# Fitting a nanobody to a strand and a helix

The surface this nanobody covers combines exposed beta strands with the end of a neighbouring helix, and carries both charged and nonpolar side chains. It belongs to a putative dinitrogenase iron-molybdenum cofactor biosynthesis protein from Megalodesulfovibrio gigas.

Target sequence: MRVCLATYGDRMASLLENASELRFYESRAGELDSRGFIPMPRGGPSALAETLHAAGIRSLVCGAVAESYAEHLQRAGIRLSPWIAGNVDHVLEAWLANTLEKLTMPGRRRK

Starting nanobody: EVQLQASGGGLVQPGGSLRLSCAASGITVSTYVMSWYRQAPGKQREVVATILPNGITSYQDSVEGRFTISRDMAKNTVYLQMNSLKPEDTAVYFCNAWSPKSPSDDYWGQGTQVTVSS

Structure prediction before any mutation:
């Protein structure tokens, strides 16, 4: 499975729009591969969606995201795991374990 | 059959330059995520440079400003121009083609050794 994390340094960017990098990962049989990264593209949700499609990524883990931005990405076929906080290594562990919801920012957790 | 033929490695002094080539057959390099990876002895393989189908490039912090990834569509070849080489760049370098559409389309070239030593 492939995923992109929107990051700032070694942490999840607090706001998707303020991310410095998009980092790409792939899981195979529970093993994590880092598959590269790019700078956060300029041009809003259209540019982001086009970039993720070019990289073959259909899943994005990010921090806070505006509703209209999220809707645009979802209409473009991007599955969002939004409102995720923490160190990138912890987020990747949670993604591999299918426990990302445990890292959801307070007040945003889904039941 | 997909083949990625990596070449251009060698022994070079610190401050020197090398150009790695990854000639592809069986795929079109412009439709794949093309990357150079390196692996030093006793270390995990790490991504060094990436070029997306839409032409966006990125680099590991330790090589940014010194390395340049590029493509030649007529030759179906991806390059890594490595300038201002340091002993820390010593590694086996691999090219990779990673499909945007199919997870099974993940192809690796054989490595080419780069050694930076005085």
């Amino acid at each position: 499975m492939r995923v992109c994390l929107a990051t700032y340094g070694d942490r999840m960017a607090s706001l998707l729009e303020n991310a410095s990098e998009l980092r790409f990962y792939e899981s195979r049989a529970g093993e994590l591969d880092s598959r590269g990264f790019i700078p956060m593209p300029r041009g809003g949700p259209s540019a982001l969606a086009e970039t993720l499609h070019a990289a073959g990524i259909r899943s994005l883990v990010c921090g806070a995201v505006a509703e209209s931005y999220a809707e645009h990405l979802q209409r473009a076929g991007i599955r969002l795991s939004p409102w995720i906080a923490g160190n990138v290594d912890h987020v990747l562990e949670a993604w591999l374990a299918n426990t990302l919801e445990k890292l959801t920012m307070p007040g945003r957790r889904r039941k | 059959e997909v083949q990625l033929q990596a070449s251009g490695g060698g022994l070079v002094q610190p401050g020197g330059s090398l150009r790695l080539s990854c000639a592809a057959s069986g795929i079109t390099v412009s439709t794949y995520v093309m990357s150079w990876y390196r692996q030093a002895p006793g270390k995990q393989r790490e991504v060094v440079a990436t070029i997306l189908p839409n032409g966006i490039t990125s680099y590991q912090d330790s090589v940014e400003g010194r390395f340049t990834i590029s493509r030649d569509m007529a030759k179906n070849t991806v390059y890594l121009q490595m300038n201002s080489l340091k002993p820390e760049d010593t590694a086996v370098y691999f090219c990779n083609a990673w499909s945007p559409k199919s997870p099974s389309d993940d192809y690796w070239g054989q490595g080419t050794q780069v050694t930076v030593s005085s």

All structures here are computed, and every verdict on binding is a prediction drawn from a modelled interface rather than a measurement. Numbering is sequential along each chain and follows no antibody scheme. Each step mutates the current lead, the best design so far, and residues are the binder's unless assigned to the target.

## Step 1

Do I to W at position 56 and W to D at position 98 make predicted binding tighter or looser?

Much looser, so the starting design stays. In CDR2, I56 rests against target I38 and T51. In CDR3, W98 lies against target R2, E26 and R35, hydrogen bonding to the glutamate. The variant has no reliable pose. Crowding at 56 or an acid near target E26 could be responsible.

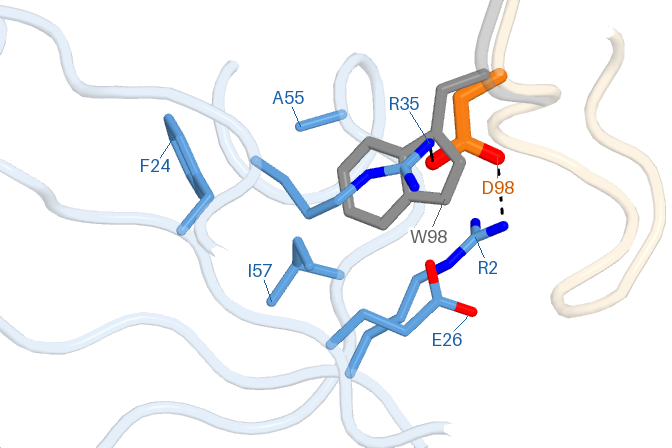
W to D at position 98 near target R2, E26 and R35, with the old side chain gray, the new one orange and target residues blue. Each close-up shows one of several predicted models, with close polar atoms joined by dashes; only those that persist from model to model count as bonds in the text.

## Step 2

Is predicted binding preserved, improved or reduced by P to V at position 53 and D to E at position 106?

Reduced, and neither is kept. P53 sits against target A54, which valine only grazes. E106 retains the aspartate's salt bridges to target R28 and R35 and is no longer close to target E26, but binder N96 loses its hydrogen bond to target R35. Either mutation might account for the decline.

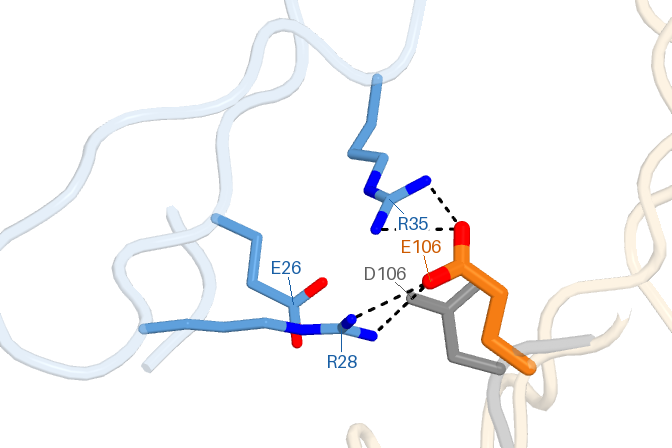
D to E at position 106, with target E26, R28 and R35.

## Step 3

What is the verdict on N to E at position 54 and S to E at position 99?

Unfavourable, with far weaker predicted binding, so both are dropped. In the current lead, N54 touches target A54 and the S99 backbone hydrogen bonds to target R2. The variant cannot be placed confidently. Burying a charge against alanine may be costly, though that effect is not isolated.

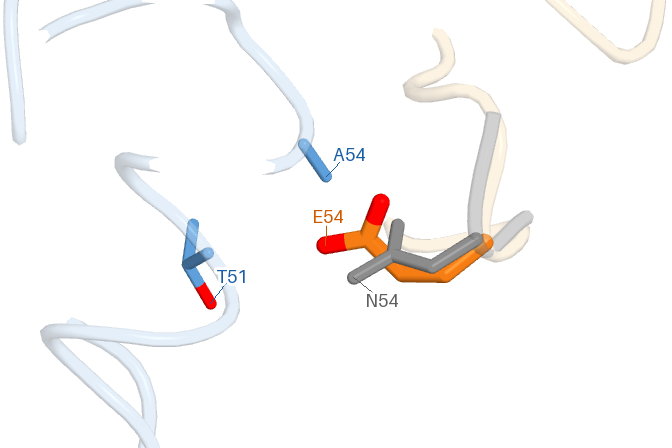
N to E at position 54, with target T51 and A54.

## Step 4

Compared with the current lead, does I to P at position 56 improve predicted binding?

Yes, it does, and P56 is carried forward. Proline keeps the contact with target I38 and gives up the one with target T51. A more compact residue may let CDR2 settle better, but the contacts alone do not explain the gain.

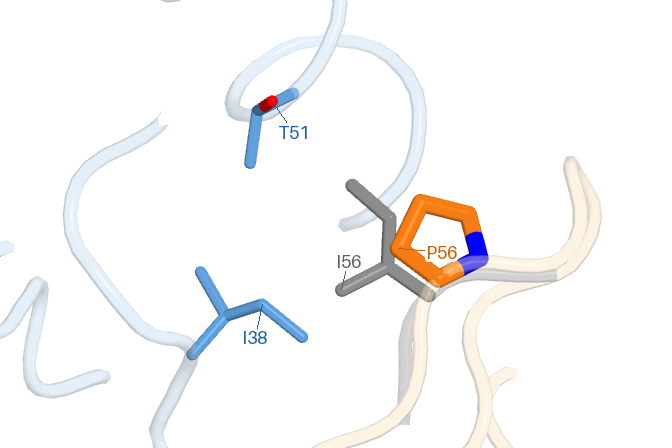
I to P at position 56, with target I38 and T51.

## Step 5

True or false: Y to W at position 59 with S to D at position 104 changes predicted binding very little?

False; predicted binding improves, and both join the current lead. Either aromatic at 59 only brushes target F37. S104 has no steady partner, whereas D104 forms a salt bridge with target R28. Binder T50 also gains packing against target G36 and a hydrogen bond to the target F37 backbone, while L52 reaches target F24. The new charge pair plausibly helps, but neither mutation can take sole credit.

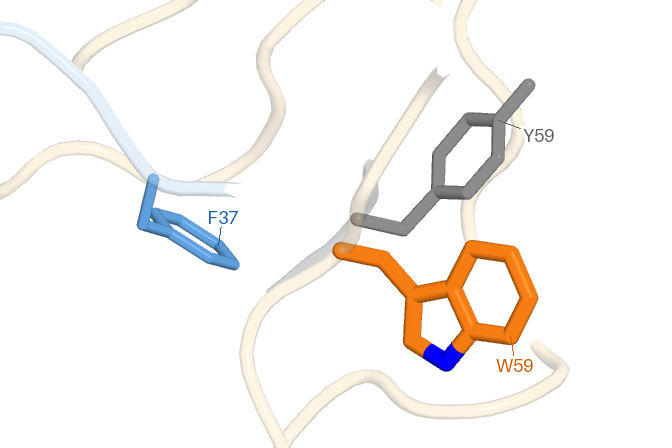
Y to W at position 59, with target F37.

## Step 6

Is W to Y at position 98 good or bad news for binding?

Good news: predicted binding rises, and Y98 is kept. Tyrosine still lies against target R2 and R35, but trades tryptophan's contacts with target E26 for a hydrogen bond to the target A55 backbone. Binder L52 exchanges target F24 for target A55. A smaller ring with a hydroxyl tip seems to suit a site that offers both arginine side chains and an accessible backbone.

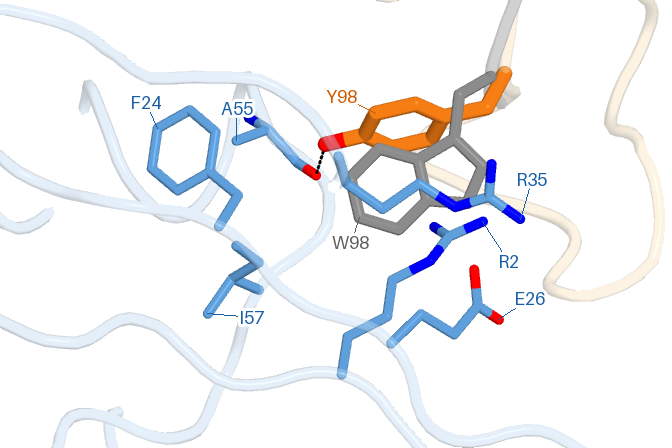
W to Y at position 98, with target R2, E26, R35 and A55.

## Step 7

With P to I at position 56 and Y to W at position 98, is the nanobody expected to bind more tightly or more loosely?

Far more loosely, so P56 and Y98 stay. Isoleucine packs against target I38, which proline now only skims. However, tryptophan lacks the hydrogen bond to target A55, and binder L52 loses that residue too. The result agrees with steps 4 and 6, which this pair reverses.

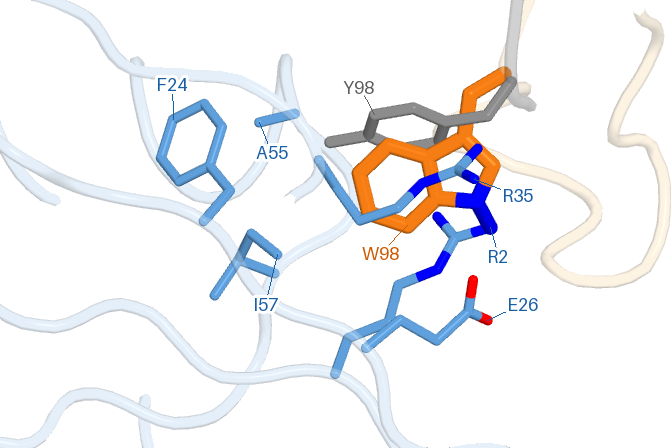
Y to W at position 98, with target R2, R35 and A55.

## Step 8

Does S to D at position 99 preserve, improve or reduce predicted binding?

It reduces it, and S99 remains. The backbone hydrogen bond from 99 to target R2 disappears, and aspartate finds no lasting partner. Binder P100 gains contact with target A54 and P103 with target R2, but Y98 leaves target R35. This suggests an unhelpful rearrangement of CDR3: an acid near an arginine does not guarantee a salt bridge.

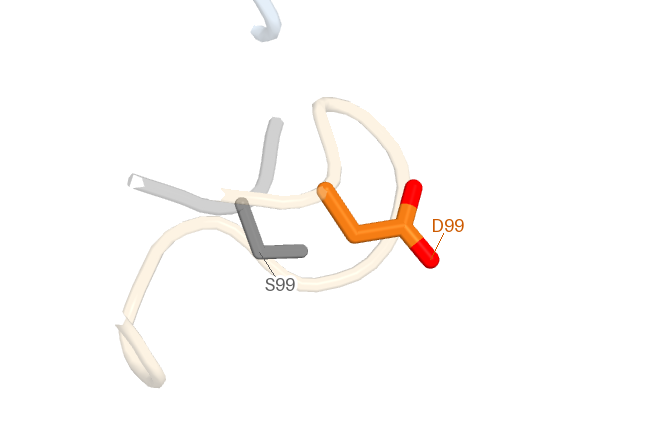
S to D at position 99, with no target residue near enough to draw.

## Step 9

What is the verdict on S to T at position 58?

Neutral: predicted binding is about unchanged, and the current lead stands. Serine touches target F37 and I38 and hydrogen bonds to the former's backbone, while threonine makes no steady contact. Two other changes may compensate: binder Q60 meets target I38, and binder D61 is no longer near the like-charged target E21.

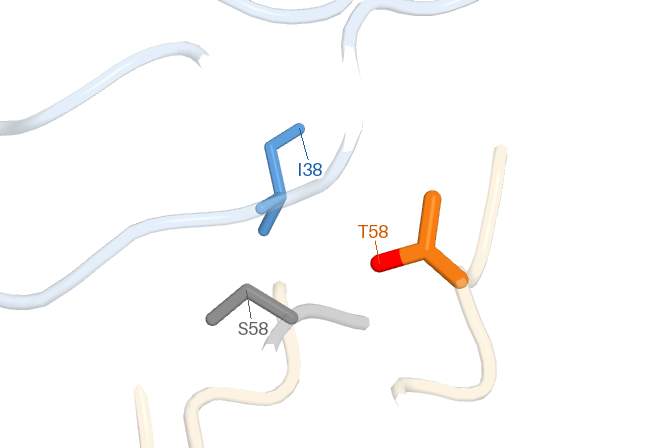
S to T at position 58 near target I38, with the old binder laid onto the new pose.

## Step 10

Do L to Y at position 52 and T to V at position 57 improve on the current lead?

No, predicted binding declines sharply, and both are discarded. L52 nestles among target I38, A54 and A55, while T57 only skirts target I38 and P39. No dependable pose emerges for the variant. Tyrosine may be too large for the leucine's nonpolar niche, though valine could contribute.

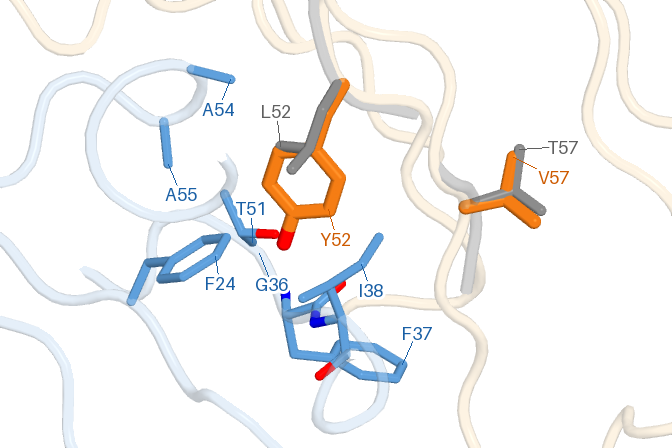
L to Y at position 52 and T to V at position 57, laid onto the earlier pose near target I38, A54 and A55.

## Step 11

True or false: Y to R at position 98 with P to F at position 100 makes little difference to predicted binding?

False; it deteriorates greatly, and neither is adopted. In the current lead, Y98 links target R2, R35 and A55, and the P100 backbone hydrogen bonds to target R2. The variant's placement is uncertain. Arginine may be repelled by the two target arginines, and replacing proline may reshape the loop.

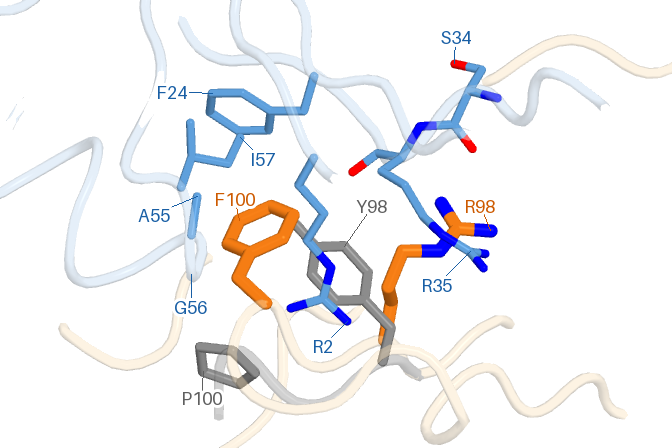
Y to R at position 98 and P to F at position 100, laid onto the earlier pose near target R2, R35 and A55.

## Step 12

Are N to G at position 54 and D to E at position 106 good or bad news for binding?

Bad news: predicted binding suffers heavily, so the current lead holds. N54 contacts target A54 and D106 pairs with target R35, but the variant yields no trustworthy pose to compare. Glutamate at 106 also features in the setback of step 2, again with a partner, so its own effect is unresolved.

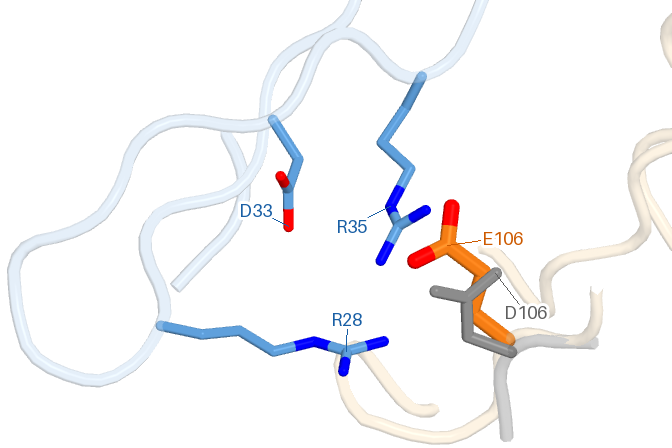
D to E at position 106, laid onto the earlier pose near target R28, D33 and R35.

## Step 13

Do P to G at position 56 and P to S at position 103 tighten or loosen predicted binding?

Neither; it stays about level, and both prolines are retained. Glycine brushes target I38 much as proline does. S103 makes a backbone hydrogen bond to target R28, which P103 hardly touches. Tolerance of glycine suggests that small size matters more than rigidity at 56, although the two mutations could offset each other.

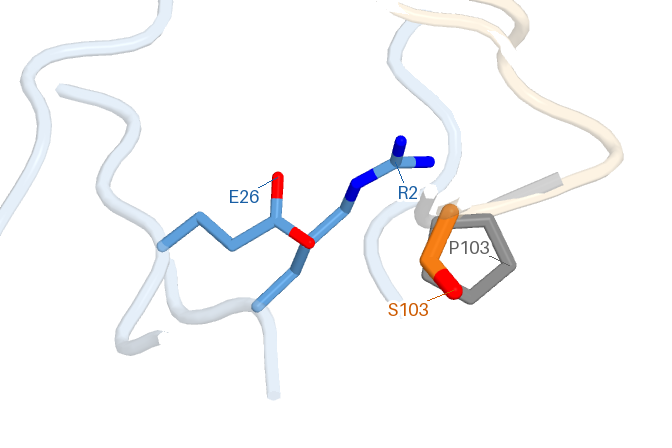
P to S at position 103, with target R2 and E26.

## Step 14

Is predicted binding preserved, improved or reduced following L to A at position 52?

Greatly reduced, so L52 stays. Leucine spans target I38 on the strand and target A54 and A55 on the helix; with alanine, no convincing pose is found. A methyl group probably cannot fill that space. Read alongside step 10, this suggests a niche sized for a medium hydrophobic side chain.

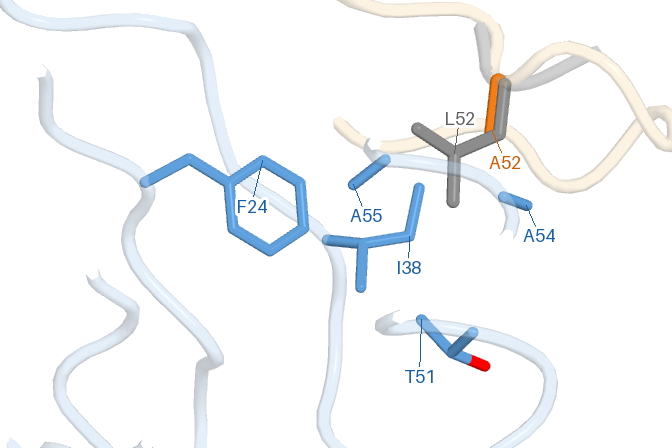
L to A at position 52, laid onto the earlier pose near target I38, A54 and A55.

## Step 15

What is the verdict on S to G at position 58 and P to A at position 103?

Favourable: predicted binding improves, and both are carried forward. Glycine gives up serine's hydrogen bond to target F37 and only lightly touches that strand. A103 gains a backbone hydrogen bond to target R28, perhaps because removing proline frees the backbone. A similar bond appears in step 13 without a net gain, so the contacts do not settle which mutation helps.

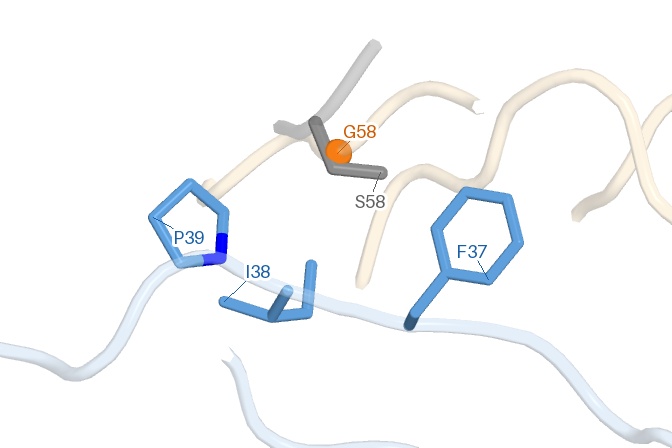
S to G at position 58, with target F37, I38 and P39.

## Step 16

Do V to R at position 33 and P to F at position 100 improve predicted binding?

No, it declines steeply, and neither is kept. In CDR1, V33 rests on target A55, whereas arginine hydrogen bonds to its backbone. F100 packs against target A54 and G56, which proline only grazes. Meanwhile, Y98 swaps its hydrogen bond to target A55 for contacts with target E26, and S99 loses its bond to target R2. The larger side chains appear to displace more useful interactions.

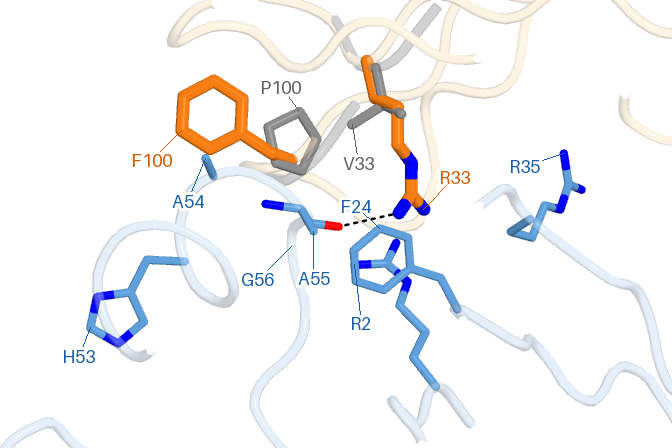
V to R at position 33 and P to F at position 100, with target R2, A54, A55 and G56.

## What this target wants from a binder

The best design comes from step 15: EVQLQASGGGLVQPGGSLRLSCAASGITVSTYVMSWYRQAPGKQREVVATILPNGPTGWQDSVEGRFTISRDMAKNTVYLQMNSLKPEDTAVYFCNAYSPKSADDDYWGQGTQVTVSS

It carries P56, G58, W59, Y98, A103 and D104, has a confidently modelled interface, and is predicted to bind far better than the start.

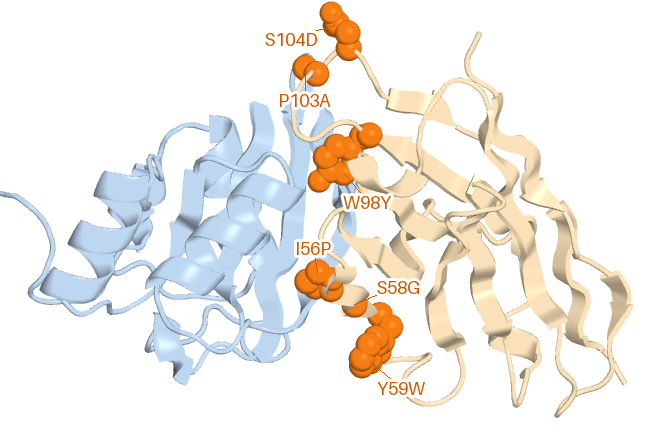
The final complex, with the target pale blue, the binder pale orange and side chains that differ from the start as orange spheres.

The predictions favour a medium hydrophobic residue at 52, with leucine bridging the target's strand and helix, and V33 and P53 covering the target's helix alanines. At 98 they favour tyrosine, lying against target R2 and R35 and hydrogen bonding to the target A55 backbone. Framework residues Y37, V47 and Q60 line the target strand from S34 to F37.

Around this core, D106 pairs with target R28 and R35, while the backbones of S99 and A103 engage target R2 and R28, respectively. Compact residues suit position 56. G58 with A103, and W59 with D104, are supported only as pairs, and the D104 salt bridge does not persist in the final model.

The predictions argue most directly against alanine at 52 and aspartate at 99. Paired mutations also caution against a charge at 98, bulky residues at 33, 52 or 100, and replacing N54 or D106.